Designing a minibinder against a Fur family transcriptional regulator

An arginine stands out on one helix of this Fur family transcriptional regulator, its positive charge just a turn away from an aspartate. Leucines and a valine nearby give the site a greasier side. We start from a 90-residue minibinder and try substitutions on the working design, the best one found so far. No structure or outcome here is measured: all are computed, and changes in binding reflect how a structure prediction model rates each variant's interface.

Target sequence: MTQVVRRLTKYTNDVLVILKNKHHATNSDIAQVLRDTYSDVSDTTVHRVTQRLHGDGLIGLAPPTKRGCLRYDACVDPHDHFLCDNCDNLRDIIIAEEVKKQIACEMDDCYFDGPLVIMGMCKKCQKRRK

Starting binder sequence: HSFRVNASGLSPRSARRFEEAERLLARGRRPTEAEARRVRRLAARLVRRGDYEAGIFLAEALRYAMDPDLAIRVERRGDWVTVFVRPRPQ

This is the structural model for those sequences.
């Protein structure tokens, strides 16, 4: 009997629900919500659960925060994101394959096969400047 | 040691996905890389549909099945599916 597996299963459904609702979340984001139910859950426990879920292929990785914190993605399939570099908001986006091919043409002796991250300023942050 | 899941309540589509993964895990040998990839995809689809316990069960079973030091046996009794984990014989 694997006792560690049983303890992580206790939180695992809740972590998946939290991530599904948030779409993208750091361990801190997940821990904050999880503590509404389990006030004594440790950051180490949350780390272990998300690392296992990612290693098992049940959650993905999203672009990190502006300060470099790891973010998990509710969607495991690679896909493109828009990142607001002012407020750190992430949004899933779809970039047409023809546009991706044009970008690849600008990569002389390199190629890319990973998802793209488009950095800029979201509409809310633009309005705040004014 | 062992762990189990109740597969009742899965939609017909989720049940087909679960049963395909179950068959791949129940062959009595270590899954190939292609088989492991298929089980991971099926488990991820179950999780995406909200069948969390079924998806987690398959992912955990696969982790043990792919461990070079371990072997698994899969047993179904009604709607209950049980994985037994044991050291691989020398």
């Amino acid at each position: 009997m694997t006792q560690v597996v049983r303890r992580l299963t206790k939180y695992t459904n809740d972590v998946l629900v939290i991530l599904k609702n948030k779409h993208h979340a750091t361990n801190s984001d997940i821990a904050q919500v999880l503590r509404d139910t389990y006030s004594d859950v440790s950051d180490t426990t949350v780390h272990r659960v998300t690392q296992r879920l990612h290693g098992d292929g049940l959650i993905g990785l999203a672009p990190p925060t502006k300060r470099g914190c790891l973010r998990y993605d509710a969607c495991v399939d690679p896909h493109d994101h828009f990142l607001c570099d002012n407020c750190d908001n992430l949004r899933d986006i779809i970039i047409a394959e023809e546009v991706k091919k044009q970008i690849a043409c600008e990569m002389d002796d390199c190629y890319f096969d990973g998802p793209l991250v488009i950095m800029g300023m979201c509409k809310k942050c633009q309005k705040r400047r004014k | 040691h062992s762990f189990r899941v109740n597969a009742s309540g899965l939609s017909p589509r989720s049940a087909r996905r679960f049963e395909e993964a179950e068959r791949l895990l129940a062959r009595g040998r270590r899954p190939t890389e292609a088989e492991a990839r298929r089980v991971r995809r099926l488990a991820a689809r179950l999780v995406r549909r909200g069948d969390y316990e079924a998806g987690i069960f398959l992912a955990e079973a696969l982790r043990y099945a792919m461990d070079p030091d371990l072997a698994i046996r899969v047993e179904r009794r009604g709607d209950w599916v049980t994985v037994f984990v044991r050291p691989r014989p020398q």

In the starting model, the binder's second helix sets V47 against target L16 and L58. Its third helix lays Y52 and I56 on the target helix bearing L16, and brings A59 and R63 to target D56. Substitutions always refer to the binder.

We begin with Y52F and I56A. The tyrosine rests on target L16 and V17, and the isoleucine on target T12, N13 and L16. This candidate underperforms the starting design in silico. F52 keeps the tyrosine's contacts and adds target N13 and K20, but A56 only grazes target T12 and L58. Lost isoleucine packing is the likelier cause, though the substitutions are not separated.

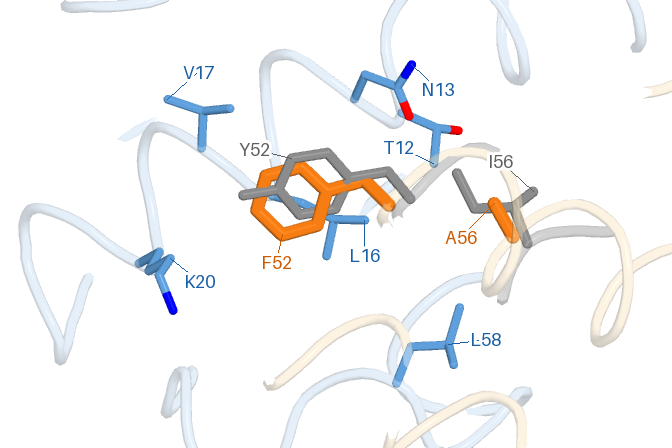
Y52F and I56A near target T12, N13, L16 and V17, with old side chains gray, new ones orange and target residues blue. The close-ups each come from a single predicted structure, whose polar contacts are dashed; the text follows the consensus of the predictions, so the two can differ.

R63E reverses the charge of an arginine that lies against target R52, despite their like charges, and forms a salt bridge with target D56. In silico, it underperforms by a wide margin. The model finds no reliable binding pose. Glutamate might seem a good partner for target R52, but it gives up the salt bridge and probably repels target D56.

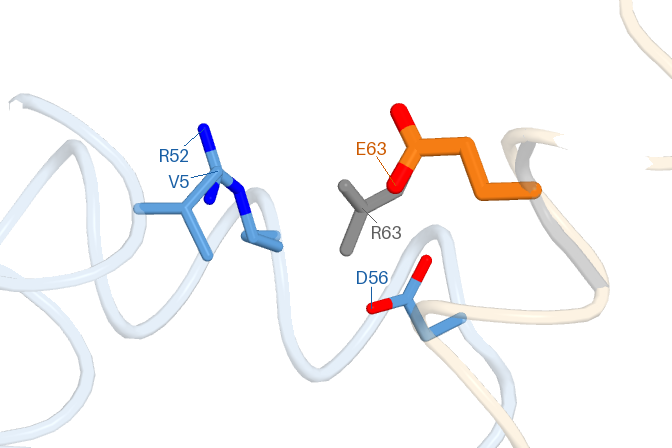
R63E, laid onto the earlier design's pose, beside target R52 and D56.

V47Y puts an aromatic ring where valine nestles against target L16 and L58. The candidate heavily underperforms in silico and cannot be placed with confidence. A space that suits valine may be too tight for tyrosine.

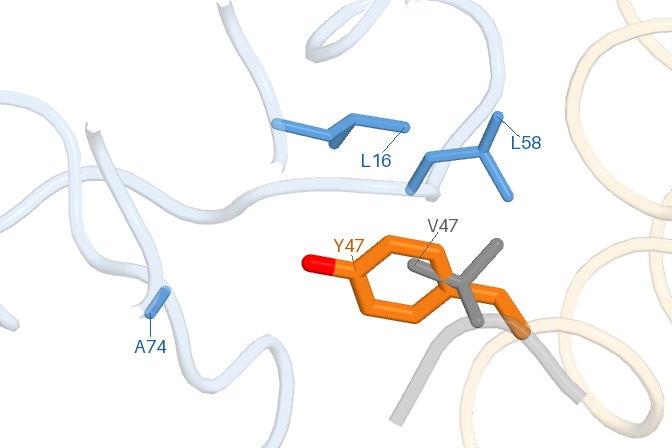
V47Y with target L16, L58 and A74.

R48K exchanges one positive residue for another on the second helix, where the arginine only brushes target K20. It outperforms the starting design in silico and becomes the working design. K48 lightly touches target K20 and D77. Lysine may sit more comfortably near that aspartate, though such faint contacts explain little.

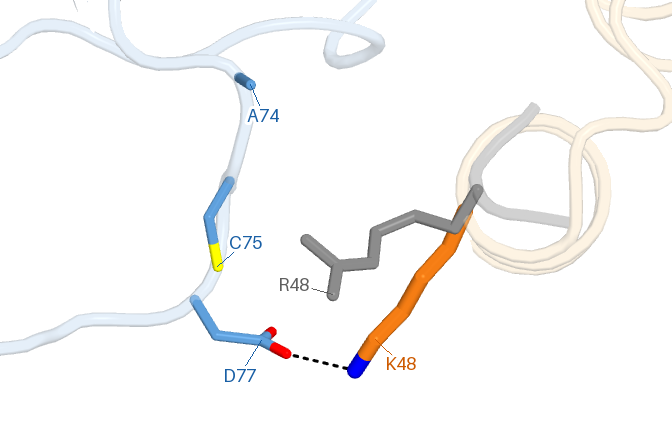
R48K near target A74, C75 and D77.

Earlier on the same helix come R40Y and R41K. R40 skims target D56, while R41 has no consistent partner. The pair badly underperforms in silico, leaving the binding pose uncertain. Removing a positive charge near target D56 could matter, but either substitution may be responsible.

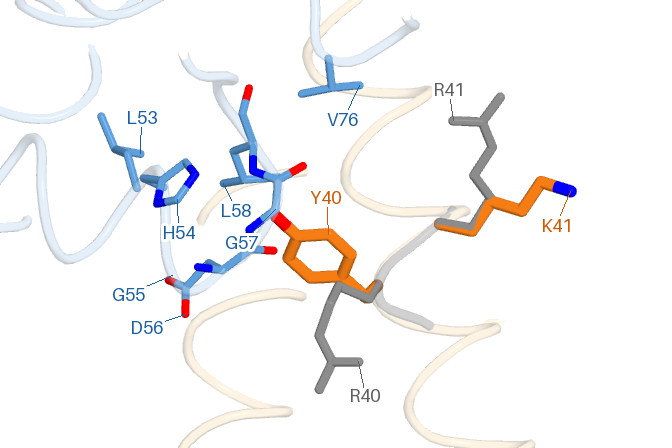
R40Y and R41K, laid onto the earlier design's pose, near target D56, G57, L58 and V76.

G50S alters a loop glycine that just reaches target K20, and R63L removes the arginine paired with target D56. Together they underperform severely in silico. No dependable pose emerges. Leucine cannot form the salt bridge, and serine may also strain the loop.

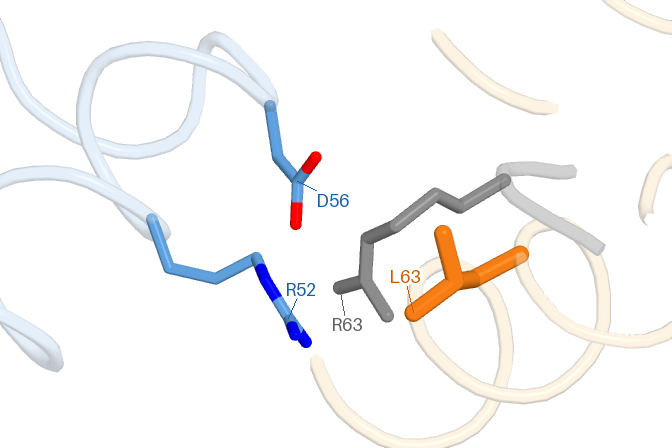
R63L beside target R52 and D56.

G55A and E60N both lie on the third helix, where the glycine has marginal contact with target L58 and the glutamate with target T9. This pair outperforms the working design in silico, and both are carried forward. A55 still only grazes target L58, whereas N60 hydrogen bonds to target R52. That bond may help, as may alanine's greater preference for helices, so the credit cannot be assigned.

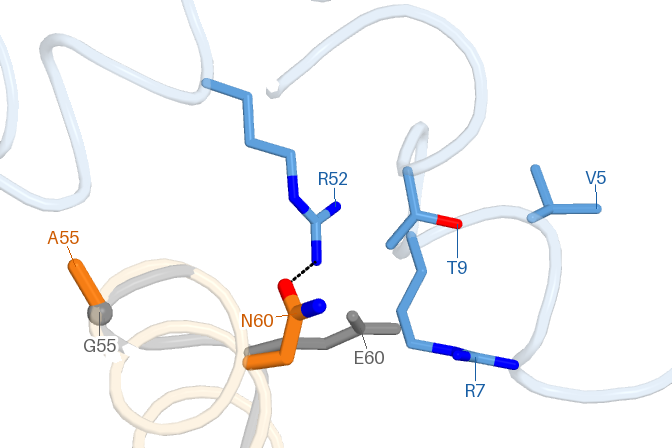
E60N and G55A, with target V5, R7, T9 and R52.

Y52W enlarges the ring now resting on target N13, L16 and V17, while Y64L replaces a tyrosine with no regular target contact. The result is a candidate that greatly underperforms in silico. With no trustworthy pose to inspect, we can only suspect that tryptophan is too bulky.

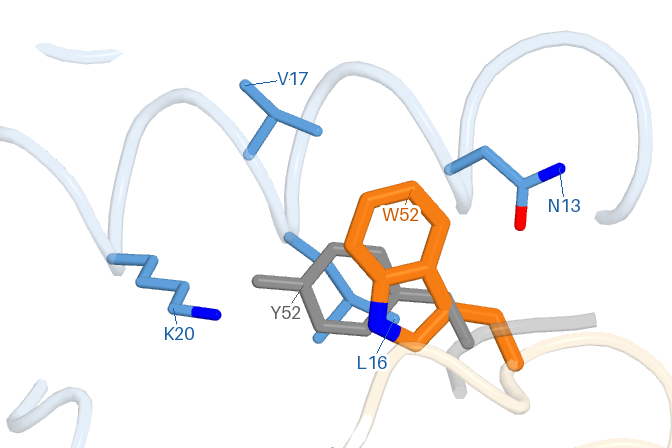
Y52W against target N13, L16, V17 and K20.

R63L now appears alone, replacing the arginine that meets target R52 and D56. It underperforms sharply in silico. L63 packs against target R6, R7 and R52, but the salt bridge is gone, and binder A59 also loses contact with target D56. Packing alone apparently cannot replace the charge pair.

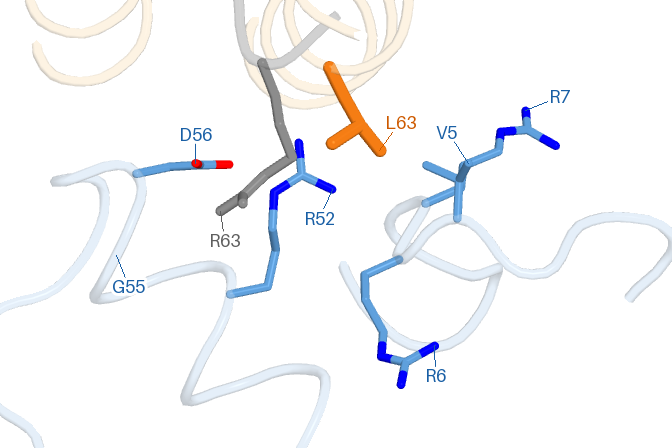
R63L among target R6, R7, R52 and D56.

Y52W is next paired with R63K, changing both the ring on target N13, L16 and V17 and the partner of target D56. In silico the combination underperforms drastically, with no convincing pose. Lysine keeps the charge but lacks arginine's flat, hydrogen-bonding tip. Since tryptophan is also present, we cannot tell whether lysine alone would serve.

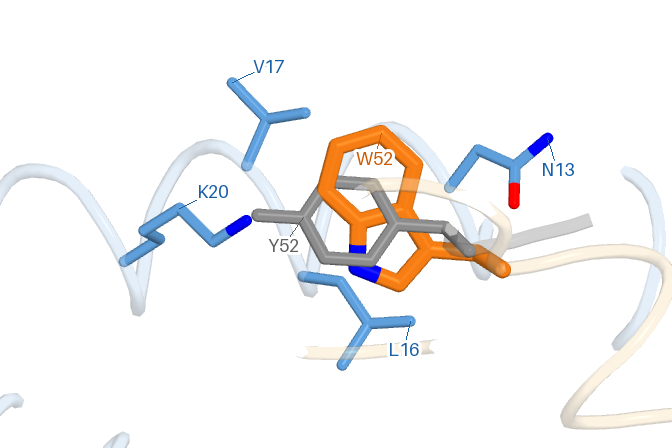
Y52W beside target N13, L16, V17 and K20.

Y52E and N60D put acids in place of that same ring and of the asparagine bonded to target R52. They underperform the working design in silico by a long way. E52 forms a salt bridge with target K20, as binder V47 gains a backbone hydrogen bond to that lysine, but the glutamate packs only on target L16. D60 loses the hydrogen bond and lies near the like charge of target D56. Reduced packing and repulsion plausibly outweigh the new bonds.

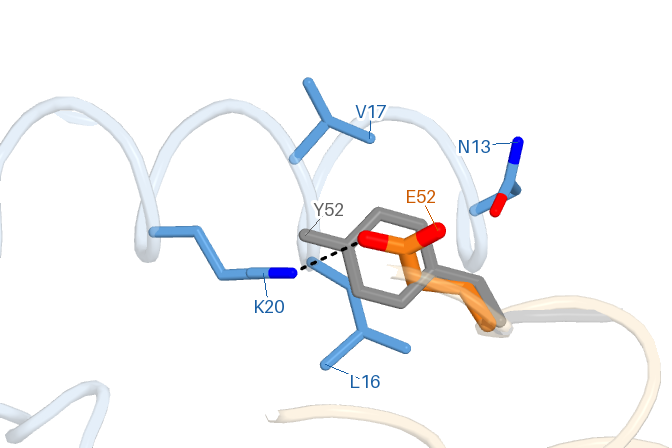
Y52E with target N13, L16, V17 and K20.

A44M lengthens a second-helix alanine that lightly touches target G57, L58 and V76. With it, K48R reverts a lysine that by now forms a salt bridge with target D77. This candidate strongly underperforms in silico. Yet M44 packs on target V76 and D77, and R48 keeps the salt bridge, so the contacts do not explain the drop.

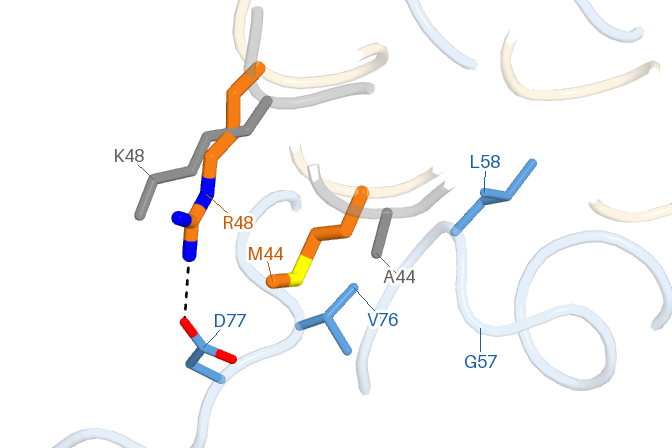
A44M and K48R facing target G57, L58, V76 and D77.

H1F and F3Y change the binder's first strand. H1 hydrogen bonded to target T2 at the start, but neither position has a stable target contact in the working design. The pair underperforms in silico. The new rings find no lasting partner either, leaving the cause unclear.

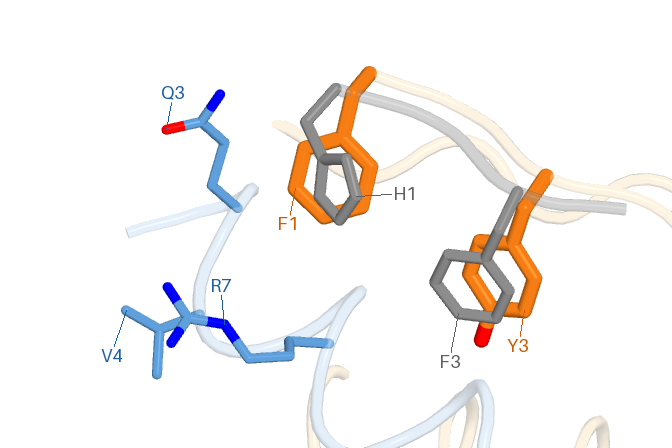
H1F and F3Y near target Q3, V4 and R7.

H1Y replaces the same unengaged histidine, while R40A trims the arginine that skims target D56. In silico this candidate underperforms by a large margin, and its placement is unreliable. Both candidates lacking R40 have fared poorly, which hints at a role for its charge, but each carries another substitution.

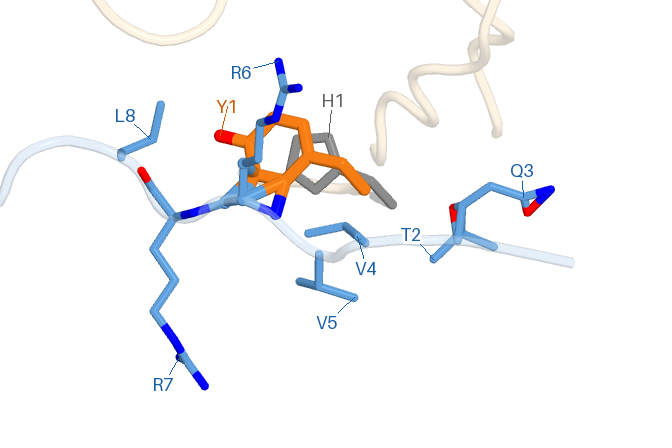
H1Y alongside the target stretch from T2 to L8.

A44M by itself replaces the alanine facing target G57, L58 and V76. It underperforms steeply in silico, with no well-defined pose. Methionine is thus enough to cause a large loss even with K48 in place, perhaps because the binder approaches the target too closely here for a long side chain.

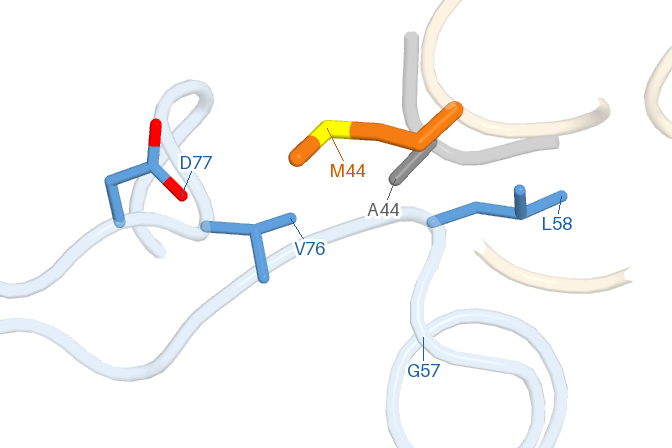
A44M near target G57, L58, V76 and D77.

One position earlier, A43Y replaces an alanine in glancing contact with target L58. This candidate greatly underperforms the working design in silico. The model cannot settle on a pose, and crowding by the ring is a reasonable guess.

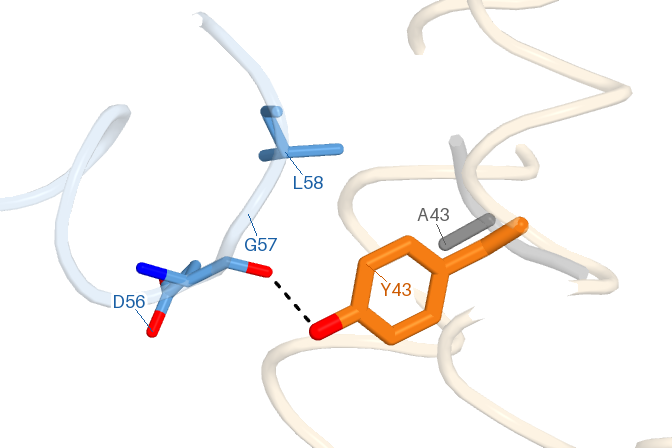
A43Y beside target D56, G57 and L58.

Y52F returns, this time with Y64E. Y52 lies on target N13, L16 and V17, and Y64 makes no sustained contact. The pair outperforms the working design in silico, and we keep both. F52 preserves the packing and extends it to target K20, while E64 remains unengaged. Phenylalanine may suit this largely nonpolar patch, but an indirect effect of E64 is also possible. The result adds to the suspicion that I56A caused the first candidate's loss.

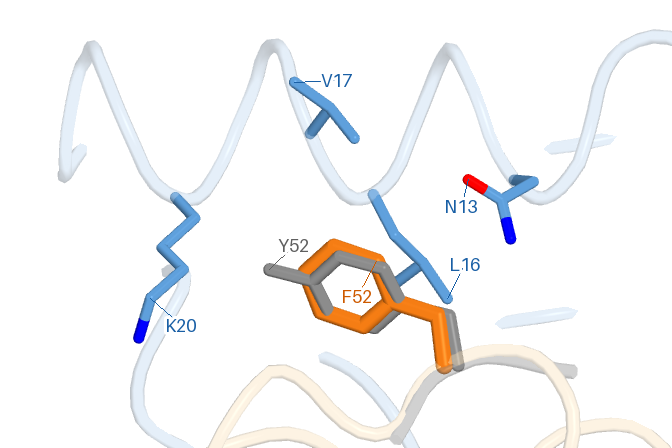
Y52F against target N13, L16, V17 and K20.

R41P changes a second-helix arginine with no steady partner, and E53K reverses the charge of a third-helix glutamate that brushes target N13. In silico the candidate performs about level with the working design, so neither is adopted. P41 stays unengaged and K53 still just brushes target N13, consistent with peripheral roles. A new salt bridge between binder R45 and target D77 brings no evident net gain.

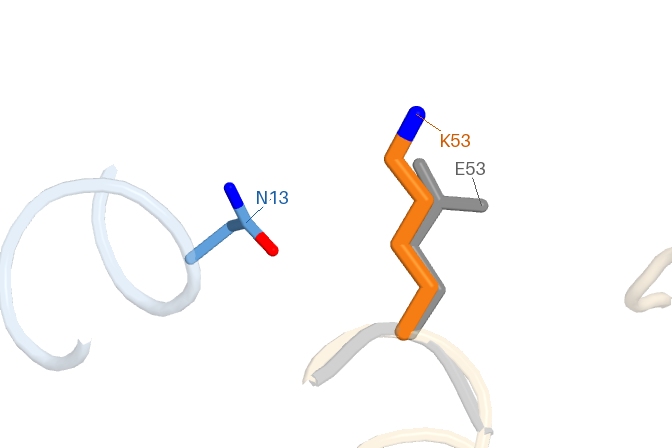
E53K next to target N13.

The best design overall carries R48K, Y52F, G55A, E60N and Y64E. It far outperforms the starting design in silico, and its interface is predicted with confidence.

Final binder sequence: HSFRVNASGLSPRSARRFEEAERLLARGRRPTEAEARRVRRLAARLVKRGDFEAAIFLANALREAMDPDLAIRVERRGDWVTVFVRPRPQ

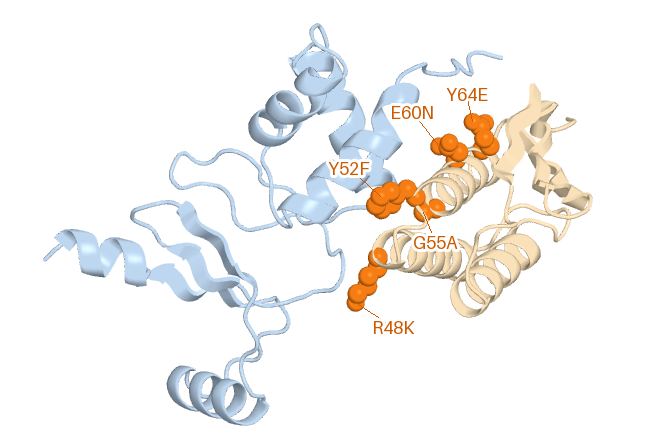
The final complex, with the target pale blue, the binder pale orange and side chains that differ from the start as orange spheres.

For this target, the predictions favor compact hydrophobic packing flanked by well-placed polar partners. Binder F52 and I56 cover the target helix from T12 to K20, suggesting a single aromatic ring at binder position 52 and a branched aliphatic side chain at 56. Binder V47 supplies a modest nonpolar contact with target L58. At the charged end, the predictions favor binder R63 paired with target D56, with A59 packed alongside and a neutral N60 hydrogen bonding to target R52. On the other flank they favor binder K48, which forms a salt bridge with target D77 and a backbone hydrogen bond with target K20.

The clearest things to avoid, each tested alone, are glutamate or leucine at binder position 63 and the bulky replacements tried at 43, 44 and 47. Paired substitutions also caution against tryptophan or glutamate at binder position 52, alanine at 56, aspartate at 60 and the loss of R40. Extra contacts do not guarantee better predicted binding, so preserve the close fit and the pairing with target D56 before adding more.